# A helical minibinder against a TPRKB-like subunit

The site on the EKC/KEOPS complex subunit TPRKB-like protein from Cynipoidea posed a problem of mixed chemistry. Aromatic and aliphatic side chains lay among hydroxyls and carboxylates, so a binder had to cover oily surface while leaving nearby polar groups with partners or access to water. The starting point was a 69-residue minibinder that approached this site with its first two helices.

Target sequence: MATTGATTTTIPLDPESKKSITLALFNNVKNTEQVRQCLISGKIQCCLLKPSLIIDPFQIVVAANKAVCSEIFGELVTKTVFMEILYNLSMTKSISKALKLFGSENNDTSILAVFIHENKENEKETIMKNFTNIIQGEEISINKIGIEFSNVEEIKKIYKITETELQVSSMVDLIATRISVRDFASF

Starting binder sequence: DDDDADFRRALRYMVRVIERLLELGMPGRARRFLDSIDKAFRQMDLSPERQEEWEELVDRLYREIDAAE

Co-folded model of the target and the binder:
Amino acid sequence: MATTGATTTTIPLDPESKKSITLALFNNVKNTEQVRQCLISGKIQCCLLKPSLIIDPFQIVVAANKAVCSEIFGELVTKTVFMEILYNLSMTKSISKALKLFGSENNDTSILAVFIHENKENEKETIMKNFTNIIQGEEISINKIGIEFSNVEEIKKIYKITETELQVSSMVDLIATRISVRDFASF
Amino acid sequence: DDDDADFRRALRYMVRVIERLLELGMPGRARRFLDSIDKAFRQMDLSPERQEEWEELVDRLYREIDAAE
């Protein structure tokens, strides 16, 4: 019953952005297609990610901080900060491949939602209330990502992580490194 | 020179993540992240110029992390 973690995670991003990221994990989602249509039509503004490809919230935070910094400096590769997060999470320079790989699909029953918003509690509460009114699913603790949802073997394949590297660094640190250096390095 | 611009952008973005972690009182995570990046850079065939820039930058970042711990 009682948990030691929050159901969501909110972390302030780069100070110059004046934004925060909020992560929310949903299971047993019945209407992923409808949620995706709301995103496509602009009714909601967020990332919808496959939880199976995320090992730890820090993986997303690094990608998101890079996205808001890119927005500040006019260096976005994609059209929105939300698309940029998906792009940054990937190891490909193809925007369409990145979106297809990490983005939720119509038949998915688990969704990790990512919101970028002002550093104000009222804004977070408004965004979350609106989203939970749309999604038909159970919000669960973000702490369950690395325990119950991550497909570790698929993640290793995507990021080309070796067992030798895992002997000296954690999975999340290796992934965050890949995301940080992806634009100039090959793996 | 697009490849050089990508390298410099990556350094800028990495620095901003490290400095943000320090502002949030998370020097341990900053250190683990920087340790991992440094290992990756040491395995790359960076030009002597990029290697020198990296060494100066990482030296500064570790000093900042040490000061925050």

All structures and outcomes here are unverified predictions from a structural model, not measurements. Each mutant was made from the working design, the best binder up to that point, and compared with it.

## 1. S36Q

Binder S36, on helix 2, lay against the target's D173 and hydrogen-bonded to both its backbone and T177. Introducing S36Q greatly decreased predicted affinity. Glutamine still touched T177 but gave up both hydrogen bonds for one to target S169, and binder A10 and V17 lost their contacts. The longer side chain probably could not fit where serine had bridged two polar groups.

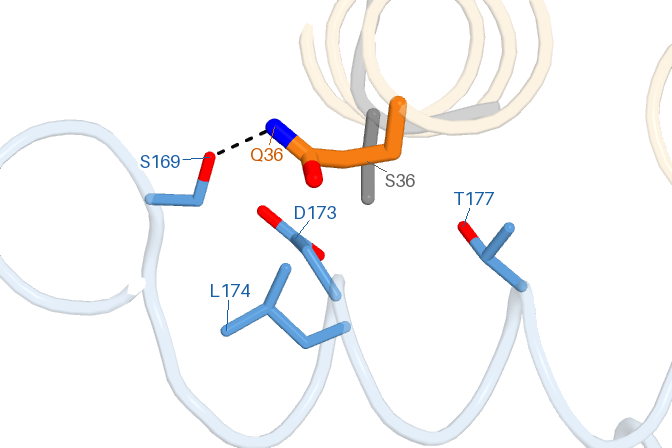
S36Q near target S169, D173 and T177, with the old side chain gray, the new one orange and target residues blue. Dashes in these pictures mark polar contacts in a single prediction; the text counts only contacts that most of the models share.

## 2. F7H

Binder F7, on helix 1, rested against the target's F184. When F7H was modeled, the complex was strongly destabilized. Histidine only grazed F184, and binder Y13 lost touch with target F73. The smaller, more polar ring was probably a poor partner for phenylalanine, and new salt bridges elsewhere did not compensate.

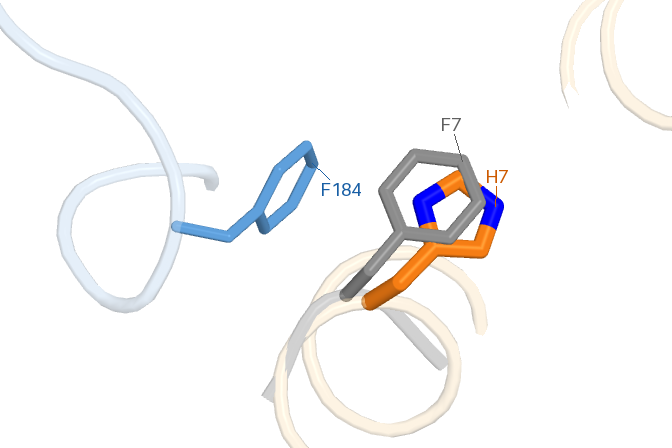
F7H beside target F184.

## 3. D6Y+L21S+F33Y

Binder D6 touched the target's D183, L21 touched F58, and F33 lay against F58 and A176. As a result of D6Y+L21S+F33Y, much of the predicted affinity was lost. The mutant could not be placed reliably on the target, so its contacts offered no explanation. Removing leucine's hydrophobic cover from F58 was a plausible cause, but no edit could be blamed individually.

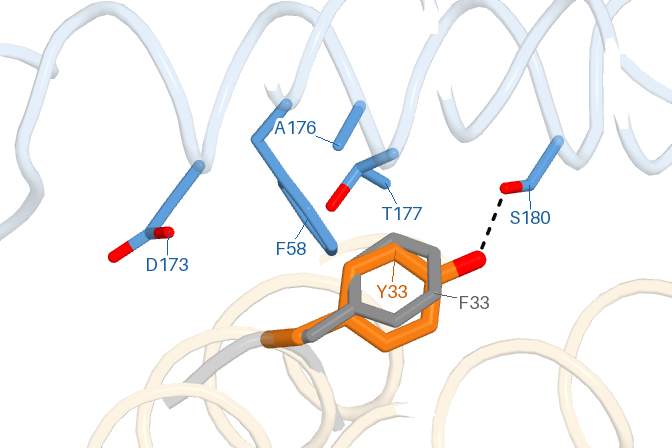
F33Y among target F58, A176 and S180.

## 4. R20F+A40L+F41W

Binder R20 hydrogen-bonded to the backbone of the target's P12 and L13 and also touched P15. On helix 2, A40 scarcely reached target T177, while F41 met V181 and F184. Introducing R20F+A40L+F41W decreased predicted affinity.

F20 lay against target L13, V61 and N65 without the hydrogen bonds; L40 reached V181, and W41 kept only F184. Binder Y13 also lost its hydrogen bond to target S70. The combined bulk may have shifted the helices on the site.

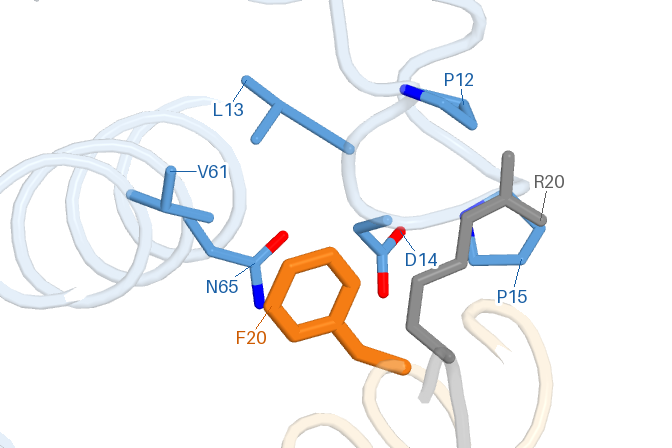
R20F near target P12, L13, V61 and N65.

## 5. E23F+L24V+K39R

Binder E23 brushed the target's P15, L24 touched P12, and K39 hydrogen-bonded to the V168 backbone. When E23F+L24V+K39R was modeled, the complex was essentially unaffected. F23 found no lasting partner, V24 retained P12, and R39 kept the backbone bond while adding one to target S169. Losses elsewhere, including binder A10 and F41 against target F184, may have offset that gain. The edits were not kept.

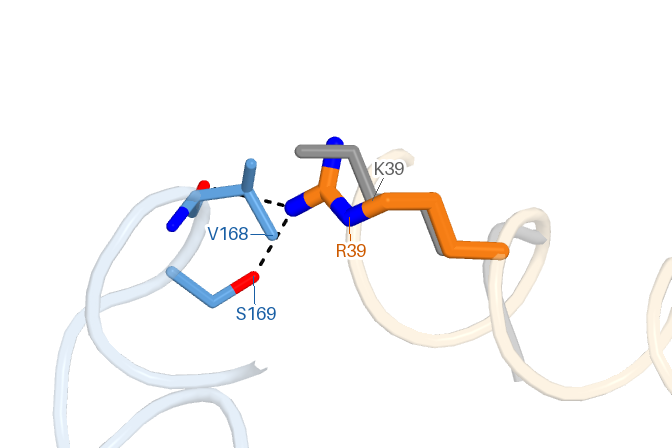
K39R beside target V168 and S169.

## 6. R20V+F33Y+I37N

Binder R20 held the target's loop backbone at P12 and L13, F33 covered F58 and A176, and I37 rested on T177. As a result of R20V+F33Y+I37N, predicted affinity was gained, and this mutant became the working design.

Y33 preserved the ring contacts and added a hydrogen bond to target S180, while N37 both touched and hydrogen-bonded to T177. V20 kept only a contact with target L13. Pairing two target hydroxyls probably helped, although the contributions could not be separated. The presence of F33Y here also suggested that it had not, by itself, undone the third mutant.

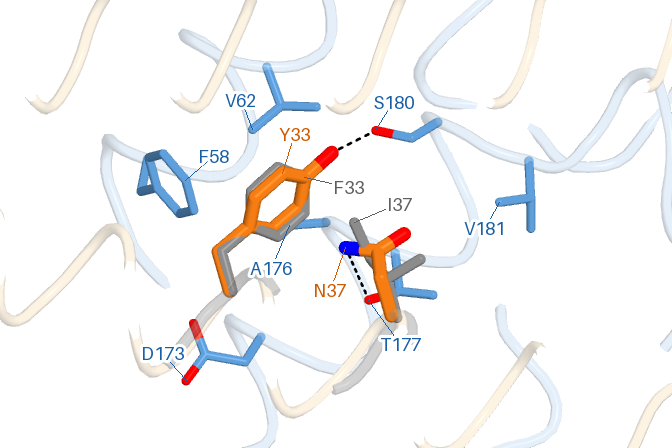
F33Y and I37N near target F58, A176, T177 and S180.

## 7. S36Q

In the new working design, binder S36 still bonded to the target's D173 backbone and T177, now alongside N37. Introducing S36Q sharply decreased predicted affinity. Glutamine again turned to target S169, while binder N37 lost T177 and K39 lost its bond to the V168 backbone. The same result in two backgrounds suggested that close approach of helix 2 depended on a short side chain here.

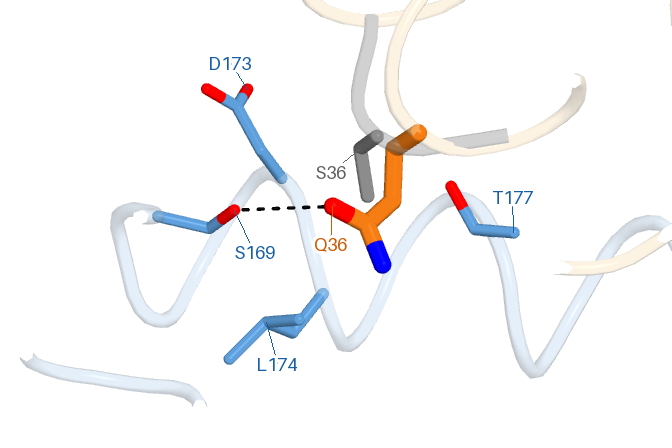
S36Q near target S169, D173 and T177.

## 8. D59A

Binder D59, on helix 3, had no persistent contact with the target. When D59A was modeled, the stability of the complex was about the same. Alanine made no contact either, so the charge was probably too remote to matter. The edit was not retained.

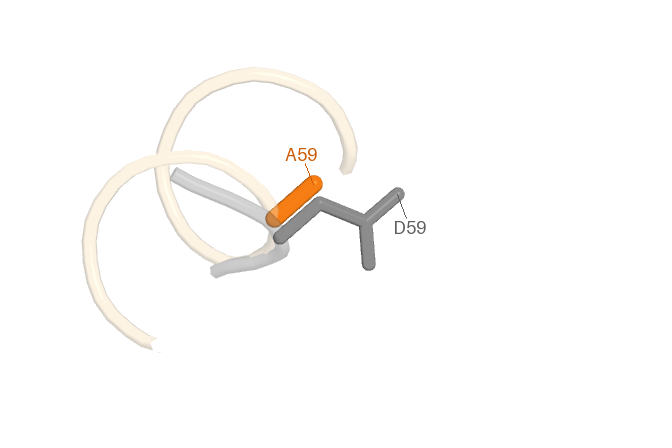
D59A, with no target residue near enough to show.

## 9. R32N+Y33F+K39G

Binder R32 formed a salt bridge with the target's D173, Y33 hydrogen-bonded to S180 while covering F58 and A176, and K39 bonded to the V168 backbone. As a result of R32N+Y33F+K39G, predicted affinity was lost. N32 hardly reached D173, F33 kept only the nonpolar contacts, and G39 had no partner. The missing polar links probably mattered collectively, and glycine may also have loosened the helix.

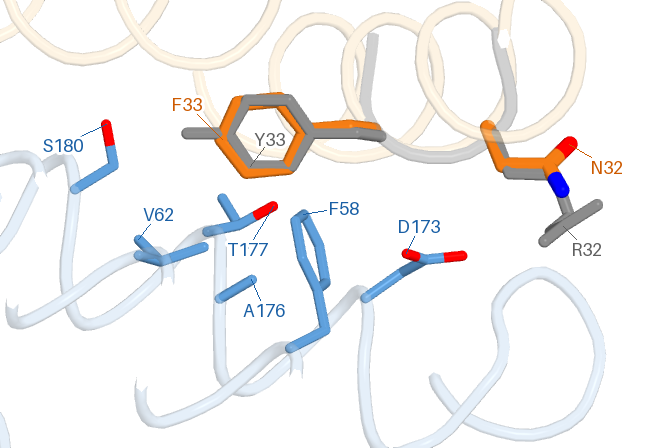
Y33F and R32N near target F58, D173, A176 and S180.

## 10. A40F

Binder A40, on helix 2, made only a glancing contact with the target's T177. Introducing A40F increased predicted affinity, and the edit joined the working design. The ring reached target T177, V181, A185 and F187, and binder R29 gained a salt bridge to D173.

Phenylalanine apparently covered a largely hydrophobic patch that alanine could not reach, outweighing the contacts lost by binder M44 and L46. Leucine at this position in the fourth mutant had reached only V181, and its effect was obscured by the accompanying edits.

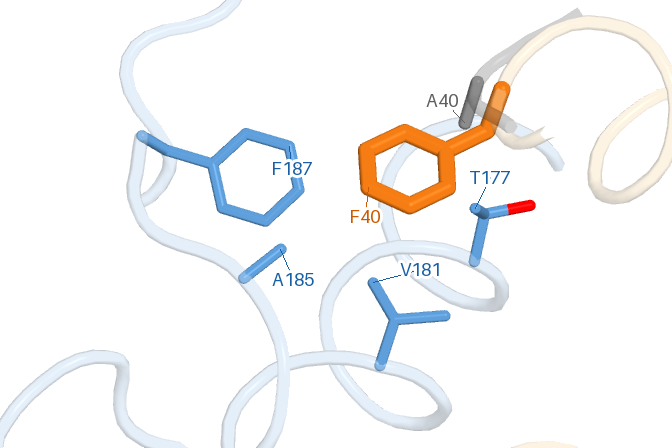
A40F among target T177, V181, A185 and F187.

## 11. V17A

Binder V17, on helix 1, sat against the target's F58 and V62. When V17A was modeled, the complex was destabilized. Alanine lost both contacts and merely brushed target N65, and the salt bridge from binder R29 to D173 disappeared. Removing two methyl groups probably left this hydrophobic spot underfilled.

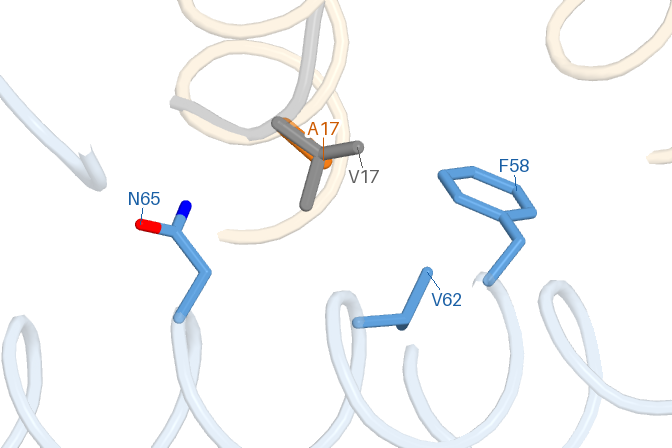
V17A near target F58, V62 and N65.

## 12. Y13D+V17A+L24A

Binder Y13 lay along the target's K66 and C69 and hydrogen-bonded to S70 and E75. V17 touched target F58 and V62, and L24 touched I11 and P12. As a result of Y13D+V17A+L24A, predicted affinity was neither appreciably gained nor lost, and the working design stood.

Both alanines made only faint contact, but D13 formed a salt bridge with target K66, and binder R9 and R29 paired with target E75 and D56. Since V17A alone had been unfavorable, the other edits apparently compensated, perhaps through these charge pairs.

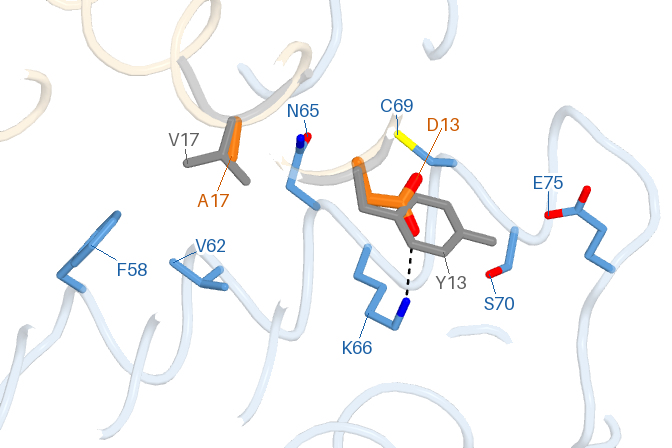
Y13D and V17A near target F58, V62, K66, S70 and E75.

## 13. D6L

Binder D6, early in helix 1, touched the target's D183 and F184. Introducing D6L left predicted affinity practically unchanged. Leucine met the same residues, and binder R9 gained a salt bridge to target E75. Removing an acid from beside another acid might have been expected to help, but water may already have screened this edge. The edit was set aside.

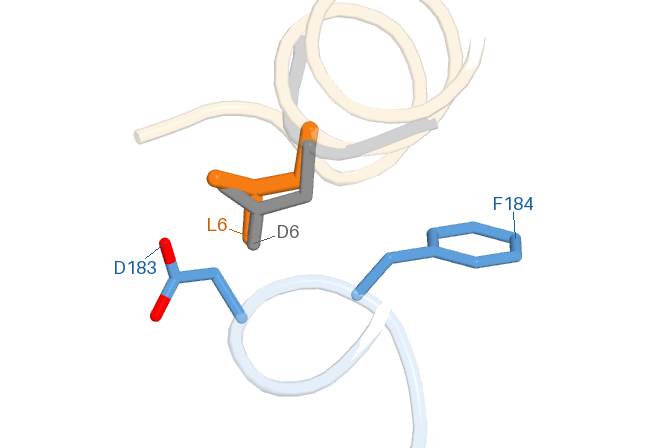
D6L beside target D183 and F184.

## 14. D3R

Binder D3, near the amino terminus, only skimmed the target's F184. When D3R was modeled, the complex was largely unaffected. Arginine lay against F184 and hydrogen-bonded to its backbone, but binder R29 lost its bridge to target D173. The gain and loss may have cancelled, and the edit was not adopted.

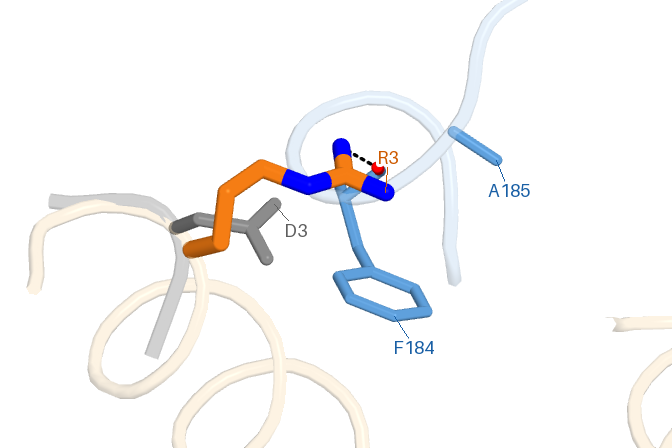
D3R near target F184 and A185.

## 15. E49Q

Binder E49, on helix 3, had no regular partner on the target. As a result of E49Q, predicted affinity was neither noticeably gained nor lost. Glutamine also stayed clear of the target, which probably explained the indifference, and the working design was unchanged.

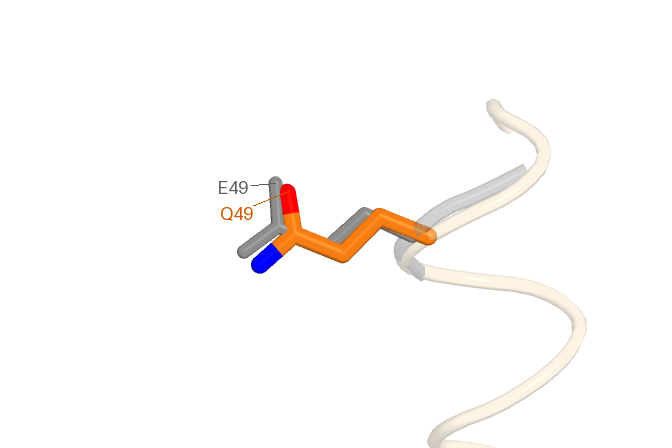
E49Q, with no target residue within the view.

## The final design

The best design carried R20V+F33Y+I37N+A40F. It was predicted to bind better than the starting binder, and its interface was modeled with confidence.

Final binder sequence: DDDDADFRRALRYMVRVIEVLLELGMPGRARRYLDSNDKFFRQMDLSPERQEEWEELVDRLYREIDAAE

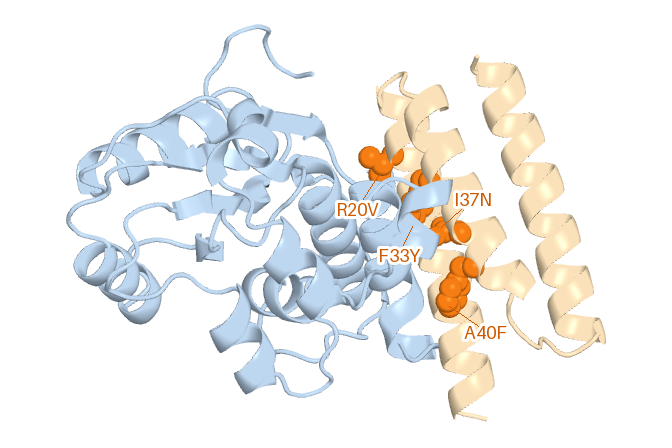
The final complex, with the target pale blue, the binder pale orange and the side chains that differ from the start as orange spheres.

## What the target wanted

The predictions favored hydrophobic cover in two regions. Phenylalanine at binder position 7 met target F184, supported by binder F41, while phenylalanine at 40 covered target V181, A185 and F187. Around target F58, the binder placed V17, L21 and the ring of Y33. Single edits supported the choices at 7, 17 and 40 directly.

Along helix 2, the predictions favored polar groups of suitable reach. Serine at binder position 36 bridged the target's D173 backbone and T177. Tyrosine at 33 and asparagine at 37 paired with target S180 and T177, although they were favored only as a group with valine at 20. Basic side chains at 29, 32 and 39 supplied further links to target D173 and the V168 backbone.

The changes to avoid were glutamine at binder position 36, histidine at 7, uncompensated shrinkage at 17, and stripping several polar links from helix 2 at once. Edits at positions 3 and 6 near the amino terminus, and at 49 and 59 on helix 3, made little predicted difference.